# Designing a minibinder for Cetobacterium 6-phosphogluconolactonase

The binder covers a surface of Cetobacterium 6-phosphogluconolactonase that runs from an acidic helix, across a pair of phenylalanines, to a polar loop. It has 72 residues and lays its second helix along this stretch.

Target sequence: MRLIKVSKKSDLYKKAIDIFKETTYGKDVVNIAFSGGRTPKEFFTKLSKEDIDWEKINIFLVDERFVPLDSNNSNYNLLKKNLLDKIDIPEKNIHKIEILKTPLDSKIDYEKRLLKYFKGDIKFDAVYLGIGEDGHTGSIFTMDDIEVLEPTLITESSNHPHKRITLSMETINKAEKKIVIATKEKAEVLENLPKFKCPAFFIDNPIVLMEYEK

Starting binder sequence: MTVEEKIGVVIAKMIQTEKEIGDLKRQYAEAEKKGDEPYIKKRREDLRHAILFKTQILRNLFWELEALLAQL

Predicted complex (target, then binder):
């Protein structure tokens, strides 16, 4: 684990953007997956203002709520409003999780599209993740969820509304870089990961960006 | 501590963690033979989760070792 501590939220997002640019440097095609939530909203807005060659960037989702894609609860909607609508990215480079008749249909569809795109070896250049107050990451909530070896899974939790379609921990951990962005409210969870049997502990060799309160 | 001393500590922790995983796997195999009563199912579940947790500890130690070796 590489831990990077900052005293200001603005420095947190600045560092996350630096890692994004470093990941894209010298590559013709870059594959990046994003999660949703409040922390990514501010990151997306700041990233949208950067001078980036979006033609080479392919954007994927870590997870999605099983709700209409125009819902305020959709991770795609958050990404669209705060990043995609503000940048010049080809439509073919946007790889959303489609909301079909059932969560299973959506999972099968996303999994097929991932396998086709990556030619059988799903490996992102970077995955950007948050941490919940309960220590979940993406929509991976339980130890049983972590055991799943398939590329994706359907999850649910009594503490979090809506069924989810998510990349598995196996797929997340195959990524070249796993970047965790944590605001100061998550400091206790993050500092105690080895003591908690929580999903975020199972992120393999992450780059952790943590805001500290002085 | 020196880098070499830190490497020795990490290797010792990896050896101990591997022994713990091996013991948990033996306990799981024994529980597999005992049938499907609710207590035995719960024990197998707890053992699977313990194996998963210790395996992640071992992976974290591997990454720590790689970082230390890069300093030589």
């Amino acid at each position: 684990m590489r831990l990077i501590k900052v005293s200001k939220k603005s420095d947190l997002y600045k560092k996350a953007i630096d890692i994004f640019k470093e990941t894209t440097y010298g590559k013709d095609v870059v594959n990046i997956a994003f999660s949703g939530g409040r922390t990514p909203k501010e990151f997306f807005t700041k990233l949208s203002k950067e001078d980036i060659d979006w033609e080479k960037i392919n954007i994927f989702l870590v997870d999605e709520r099983f709700v209409p894609l125009d819902s305020n609860n959709s991770n795609y909607n958050l990404l669209k409003k705060n990043l995609l609508d503000k940048i010049d990215i080809p439509e073919k480079n946007i790889h959303k999780i489609e909301i079909l008749k059932t969560p299973l249909d959506s999972k099968i569809d996303y999994e097929k599209r991932l396998l086709k795109y990556f030619k059988g070896d799903i490996k992102f250049d970077a995955v950007y993740l948050g941490i919940g107050e309960d220590g979940h990451t993406g929509s991976i909530f339980t130890m049983d969820d972590i055991e799943v070896l398939e590329p994706t899974l359907i999850t649910e939790s009594s503490n979090h509304p809506h069924k989810r379609i998510t990349l598995s921990m196996e797929t997340i951990n195959k990524a070249e870089k796993k970047i965790v962005i944590a605001t100061k409210e998550k400091a206790e969870v993050l500092e105690n990961l080895p003591k908690f049997k929580c999903p975020a502990f199972f992120i393999d060799n992450p780059i952790v960006l943590m805001e500290y309160e002085k | 501590m020196t880098v070499e001393e830190k490497i020795g500590v990490v290797i010792a922790k990896m050896i101990q963690t591997e022994k713990e995983i091996g013991d948990l796997k033996r306990q799981y195999a024994e529980a597999e033979k005992k049938g499907d009563e609710p207590y035995i199912k719960k024990r197998r579940e707890d053992l699977r989760h313990a194996i998963l947790f210790k395996t992640q500890i071992l992976r974290n130690l591997f990454w720590e070792l790689e970082a230390l070796l890069a300093q030589l």

All structures and outcomes here are computed, and none has been confirmed by experiment. Each variant is made from, and compared with, the best design so far, called the incumbent. Residues numbered up to 72 below are the binder's, and higher numbers are the target's.

## The charged rim

Q: Binder R48 forms a salt bridge with target E147, and R59 forms one with target D204. Is the variant with R48→T and R59→V worth pursuing for binding?

A: No, it is predicted to bind far worse, and it cannot be placed reliably on the target. Losing the positive charges is a plausible cause, though the substitutions cannot be judged separately.

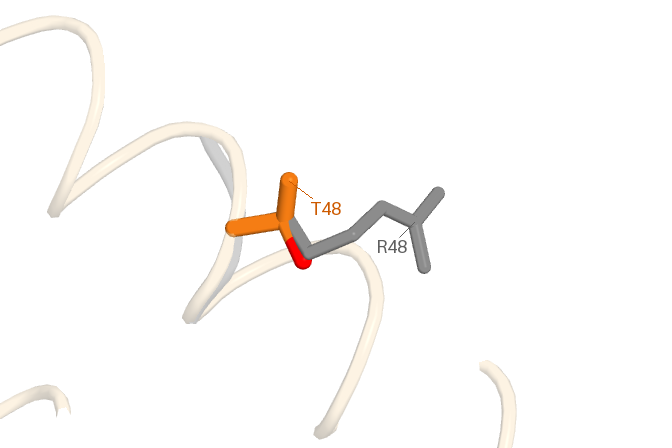
R48→T, with the old side chain gray and the new one orange; target residues, blue in close-ups, are too distant to be drawn here. In every panel, a dashed line is a polar contact in that particular model; the text goes by what most predictions agree on, which may be fewer bonds.

Q: Binder A50, on the second helix, has no lasting contact with the target. How does A50→D alter the interaction?

A: The predicted interaction is enhanced, and this variant becomes the incumbent. D50 forms a salt bridge with target K197, which probably explains the gain. R48 and H49 also add contacts with E147, while L52 leaves I146 and R59 loses its salt bridge to D204.

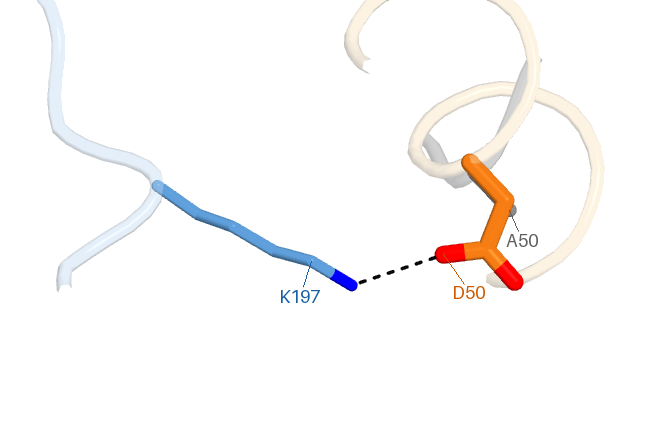
A50→D, shown with target K197.

Q: Binder H49 rests against target M143 and hydrogen-bonds to D144 and E147, while N60 only grazes F201. Is it worth making H49→K with N60→V?

A: Probably not; binding is predicted to fall steeply. No dependable bound arrangement emerges. A flexible lysine may be unable to combine packing and hydrogen bonding as the histidine ring does, but valine, a poor helix former, could also contribute.

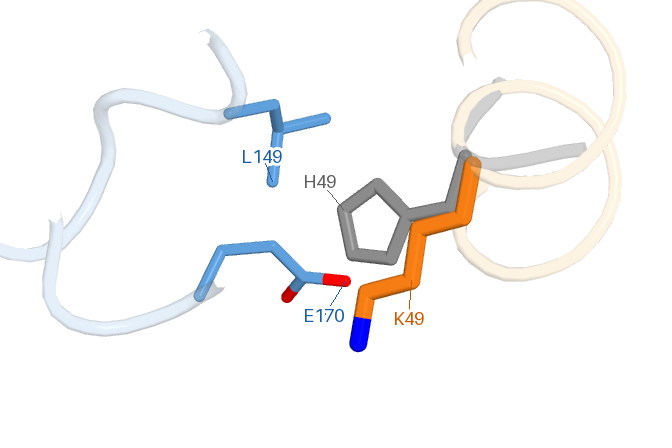
H49→K with target L149 and E170, the old binder overlaid on the new pose.

Q: Binder E37 lies in a loop with no regular target contact, and E45 sits on the second helix near the like charge of target D144. Would E37→T with E45→R make a stronger or a weaker candidate?

A: Stronger, by the prediction, so both substitutions join D50 in the incumbent. R45 forms a salt bridge with D144, while T37 still has no steady partner. H49 gains packing against E147, and L52 loses it against F202. Turning repulsion into attraction is the likeliest explanation, although neither substitution is tested alone.

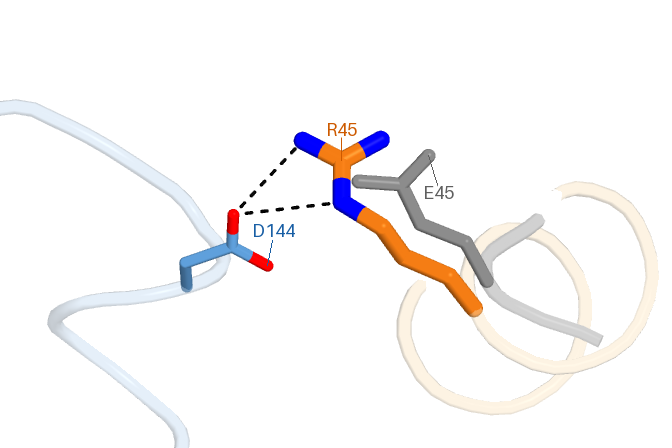
E45→R, shown with target D144.

Q: Binder R48 still pairs with target E147, but R59 now only brushes D204. Is the variant with R48→L and R59→F worth pursuing?

A: No, its computed binding is far worse, and its position on the target is uncertain. Hydrophobic side chains cannot complement these acidic residues. R48 has the clearer contact to lose, but either substitution may be responsible.

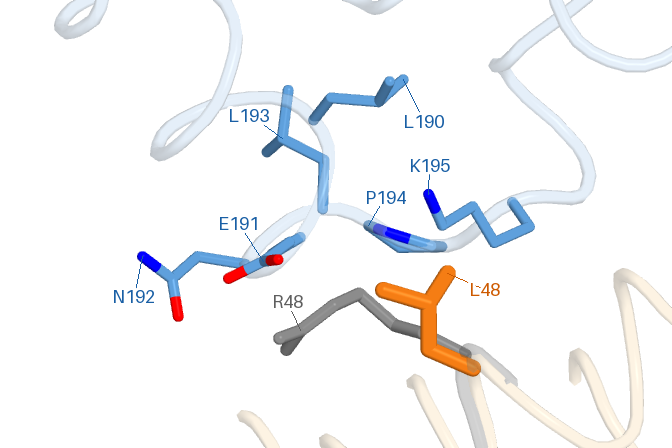
R48→L with target residues L190 to K195, the old binder overlaid on the new pose.

## The phenylalanine patch

Q: Binder R45 pairs with target D144, and F53 nestles against K197, F201 and F202. How do R45→K and F53→A together alter the interaction?

A: The modelled interaction is greatly diminished. K45 keeps the salt bridge, but A53 scarcely reaches the phenylalanines. Also lost are the packing of H49 on E147, the packing of I57 on F201 and the hydrogen bond from Q56 to D204. This suggests that removing the ring loosens the wider interface, though this pair alone cannot establish it.

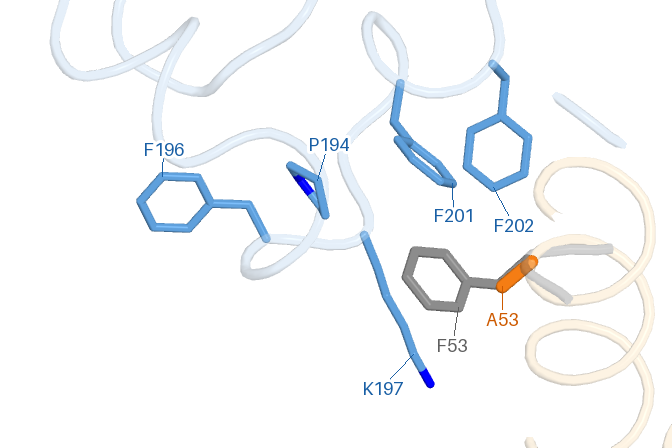
F53→A, shown with target P194, F196, K197, F201 and F202.

Q: Binder I57 leans on target F201. Is I57→W worth it?

A: Not for binding; little change is expected, and the incumbent keeps I57. The tryptophan touches target P194 as well as F201, but the extra contact brings no evident benefit.

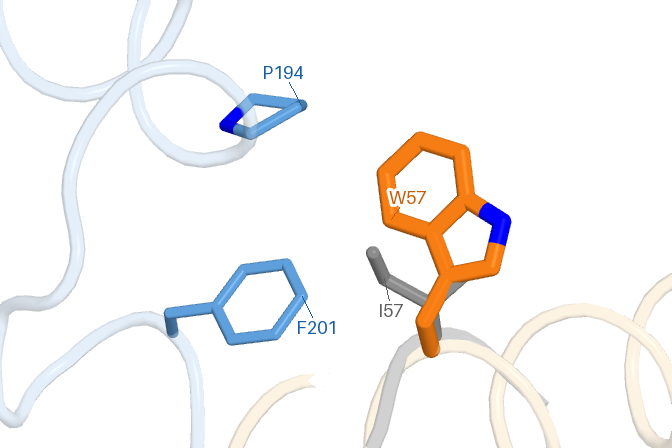
I57→W, shown with target P194 and F201.

Q: Binder Q56 lies against target F201 and F202 and hydrogen-bonds to D204. Would the Q56→R variant be a stronger or a weaker candidate?

A: Weaker, the prediction suggests. R56 keeps the aromatic contacts, packs against D204, forms a salt bridge with it and hydrogen-bonds to the backbone of F202. These contacts do not explain the loss. One possibility is that confining a long, charged side chain costs more than its new bonds return.

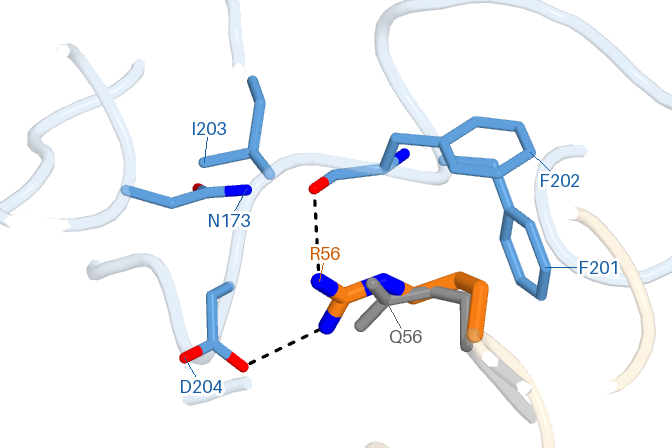
Q56→R, shown with target N173, F201, F202, I203 and D204.

Q: The ring of binder F53 meets target K197, F201 and F202. Is the F53→Y variant worth pursuing?

A: Not for binding, which is predicted to be about the same, so F53 stays. Tyrosine preserves the packing and adds a hydrogen bond to the backbone of target P194. The shared ring seems to be what matters, and the new bond may merely replace one to water.

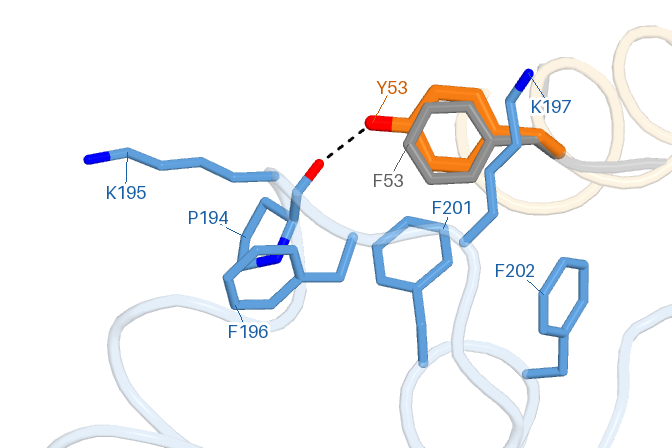
F53→Y, shown with target residues P194 to K197, F201 and F202.

Q: Binder I57 has target F201 as its packing partner. How does the smaller side chain of I57→V alter the interaction?

A: It leaves the computed interaction essentially unaltered, and the incumbent stands. Valine still reaches F201. Since tryptophan is also tolerated, this position appears to accept hydrophobic side chains of quite different sizes.

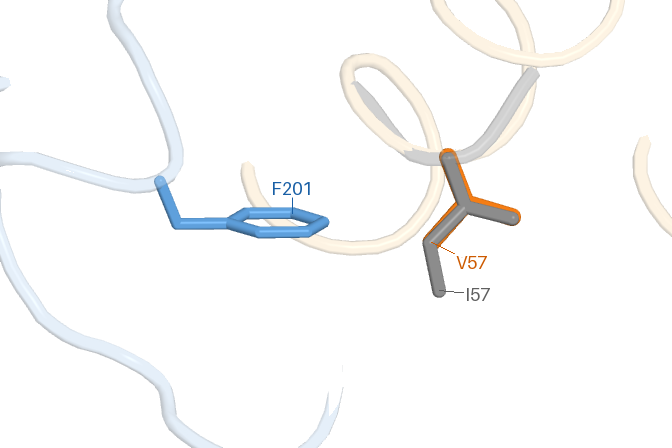
I57→V, shown with target F201.

## Between the acidic helix and the polar loop

Q: Binder L52 sits against target M143 and E147, while W63 hydrogen-bonds to D204 and rests on N205. Is it worth combining L52→Y with W63→L?

A: Probably not; a large drop in binding is predicted, with no trustworthy placement of the binder. Tyrosine may crowd the target's helix, and the leucine side chain cannot donate tryptophan's hydrogen bond. Either or both could matter.

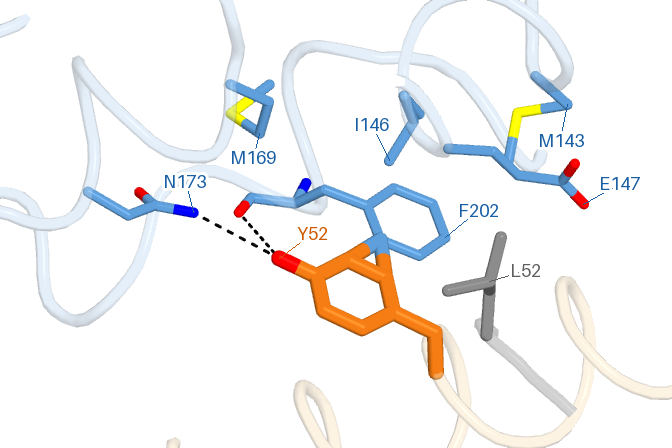
L52→Y, shown with target M143, I146, E147, M169, N173 and F202.

Q: Binder R48 makes its salt bridge with target E147, and N60 lightly touches F201 and D204. Would R48→H with N60→E give a stronger or a weaker candidate?

A: Much weaker, as modelled. The binder sits differently, with H48 hydrogen-bonding to the backbone of target I146 and contacting E147, L149 and E170. E60 has no consistent partner. The lost salt bridge, a new negative charge near D204, or both may disfavor the earlier arrangement.

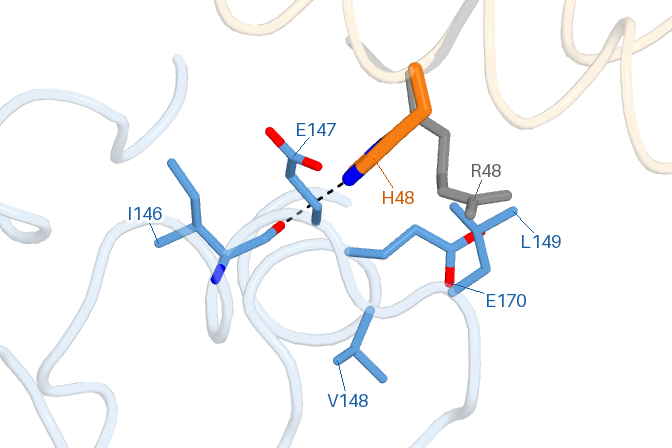
R48→H with target residues I146 to L149 and E170, the old binder overlaid on the new pose.

Q: Binder W63 donates a hydrogen bond to target D204 and lies against N205. Is the W63→D variant worth pursuing for binding?

A: No, it is predicted to bind far worse. D63 still contacts N205, but the hydrogen bond is gone. Aspartate removes a broad ring and brings a like charge toward D204, both of which probably hurt.

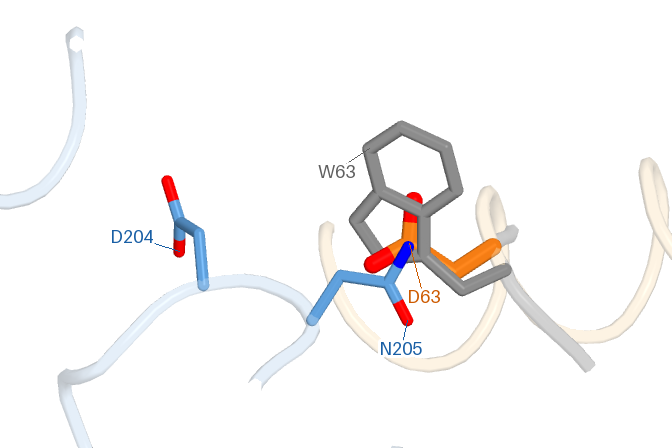
W63→D, shown with target D204 and N205.

Q: Binder F53 is tucked against target K197, F201 and F202. How does F53→R alter the interaction?

A: The predicted interaction is sharply diminished, and no convincing complex results. A positive charge is likely a poor match for a site lined by phenylalanines and a lysine, consistent with a preference for an aromatic ring.

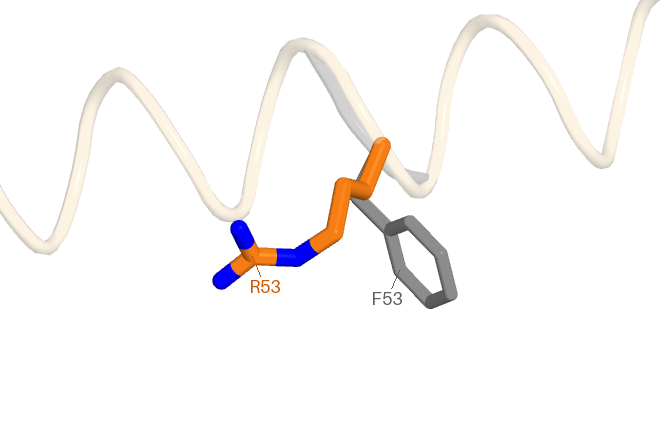
R53 and the old side chain of F53→R, with the old binder overlaid on the new pose and no target residue near enough to draw.

Q: Binder R45 forms a salt bridge with target D144. Is R45→K worth making on its own?

A: Not for binding; no real change is expected, and R45 is retained. Lysine makes the same salt bridge, so either positive side chain seems to serve. This also points to F53→A as the cause of the large predicted loss when those substitutions are combined.

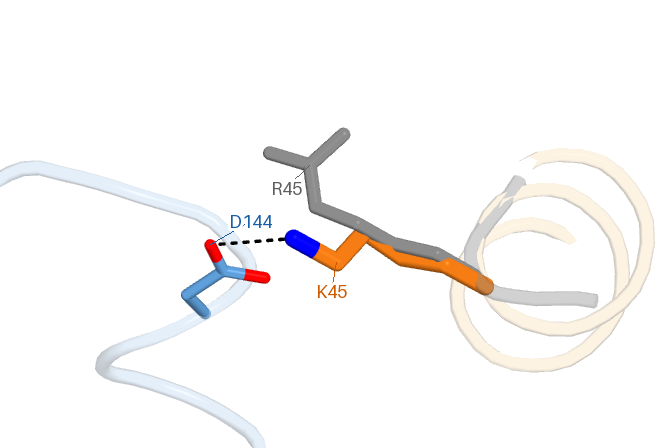
R45→K, shown with target D144.

Q: Binder I57 contacts target F201, and W63 hydrogen-bonds to D204 while resting on N205. Would I57→W with W63→N be a stronger or a weaker candidate?

A: Weaker, according to the prediction. W57 touches P194 and F201, N63 keeps both the bond to D204 and the contact with N205, and L52 regains F202. Because I57→W alone is neutral, W63→N is the likely cause. The contacts do not show why, but tryptophan's larger surface may matter beyond its hydrogen bond.

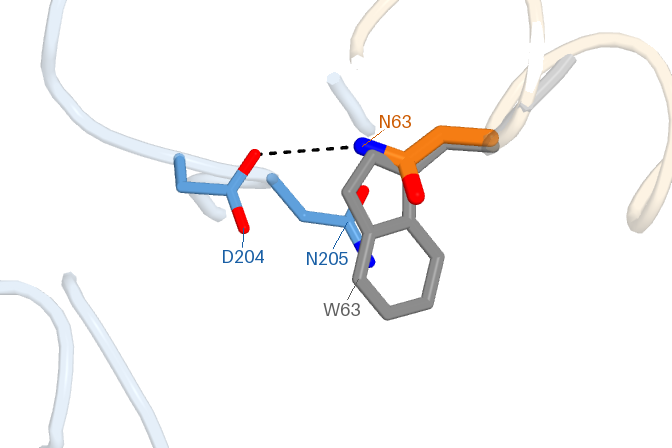
W63→N, shown with target D204 and N205.

Q: Binder H49 and L52 both lie against target M143 and E147, and H49 also hydrogen-bonds to D144 and E147. Is H49→R with L52→I worth it?

A: Probably not; binding is predicted to fall a long way. R49 stays on M143 and forms salt bridges with D144 and E147, while I52 contacts E147 and F202 but leaves M143. R45 loses its salt bridge and I57 comes off F201. R49 may compete with R45 for D144, or the branched isoleucine may shift the helix; the effects are not separated.

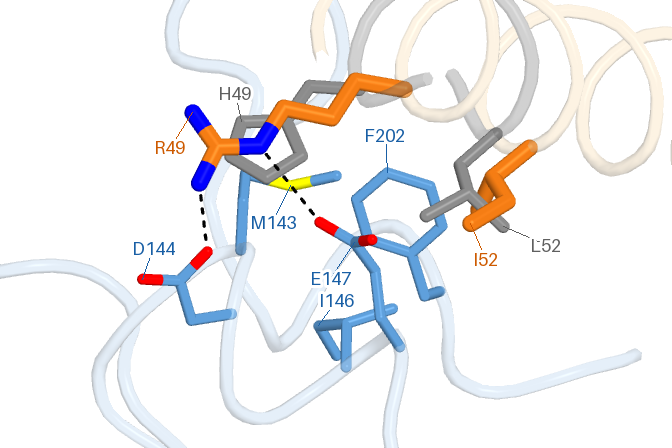
H49→R and L52→I, shown with target M143, D144, I146, E147 and F202.

## The interface as a whole

The best design overall carries E37→T, E45→R and A50→D. It is predicted to bind far better than the starting design, and its interface is modelled with confidence.

Final binder sequence: MTVEEKIGVVIAKMIQTEKEIGDLKRQYAEAEKKGDTPYIKKRRRDLRHDILFKTQILRNLFWELEALLAQL

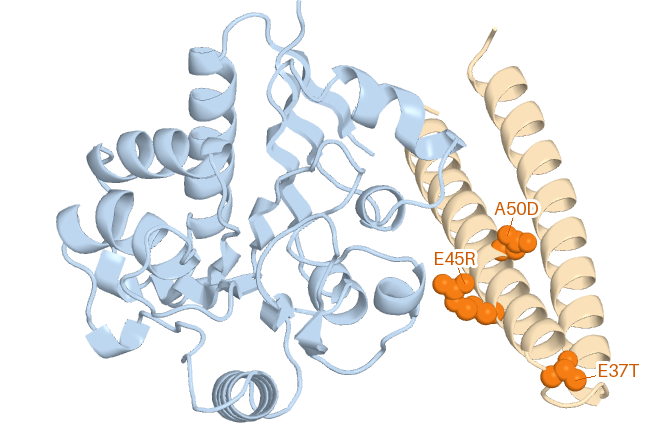
The whole complex, with the target pale blue, the binder pale orange and the side chains that differ from the start as orange spheres.

The predictions favor a binder helix with an aromatic center and complementary charges around it. Against target F201 and F202, they favor phenylalanine or tyrosine at binder position 53, glutamine over arginine at 56, and a hydrophobic side chain at 57, where size matters little. At target D204 and N205, tryptophan is the preferred residue for position 63.

On the rim, they favor aspartate at 50 facing target K197, and arginine or lysine at 45 facing D144. R48, H49 and L52, which together cover M143, D144 and E147, are best retained, although the evidence for each comes only from paired substitutions.

The predictions disfavor a tiny or positively charged residue at 53, a small polar or acidic one at 63, and probably an acid facing D144. They also caution against adding salt bridges for their own sake: the gains come where a residue has no partner or faces a like charge, whereas variants that put arginine in place of the already engaged H49 or Q56 fare worse.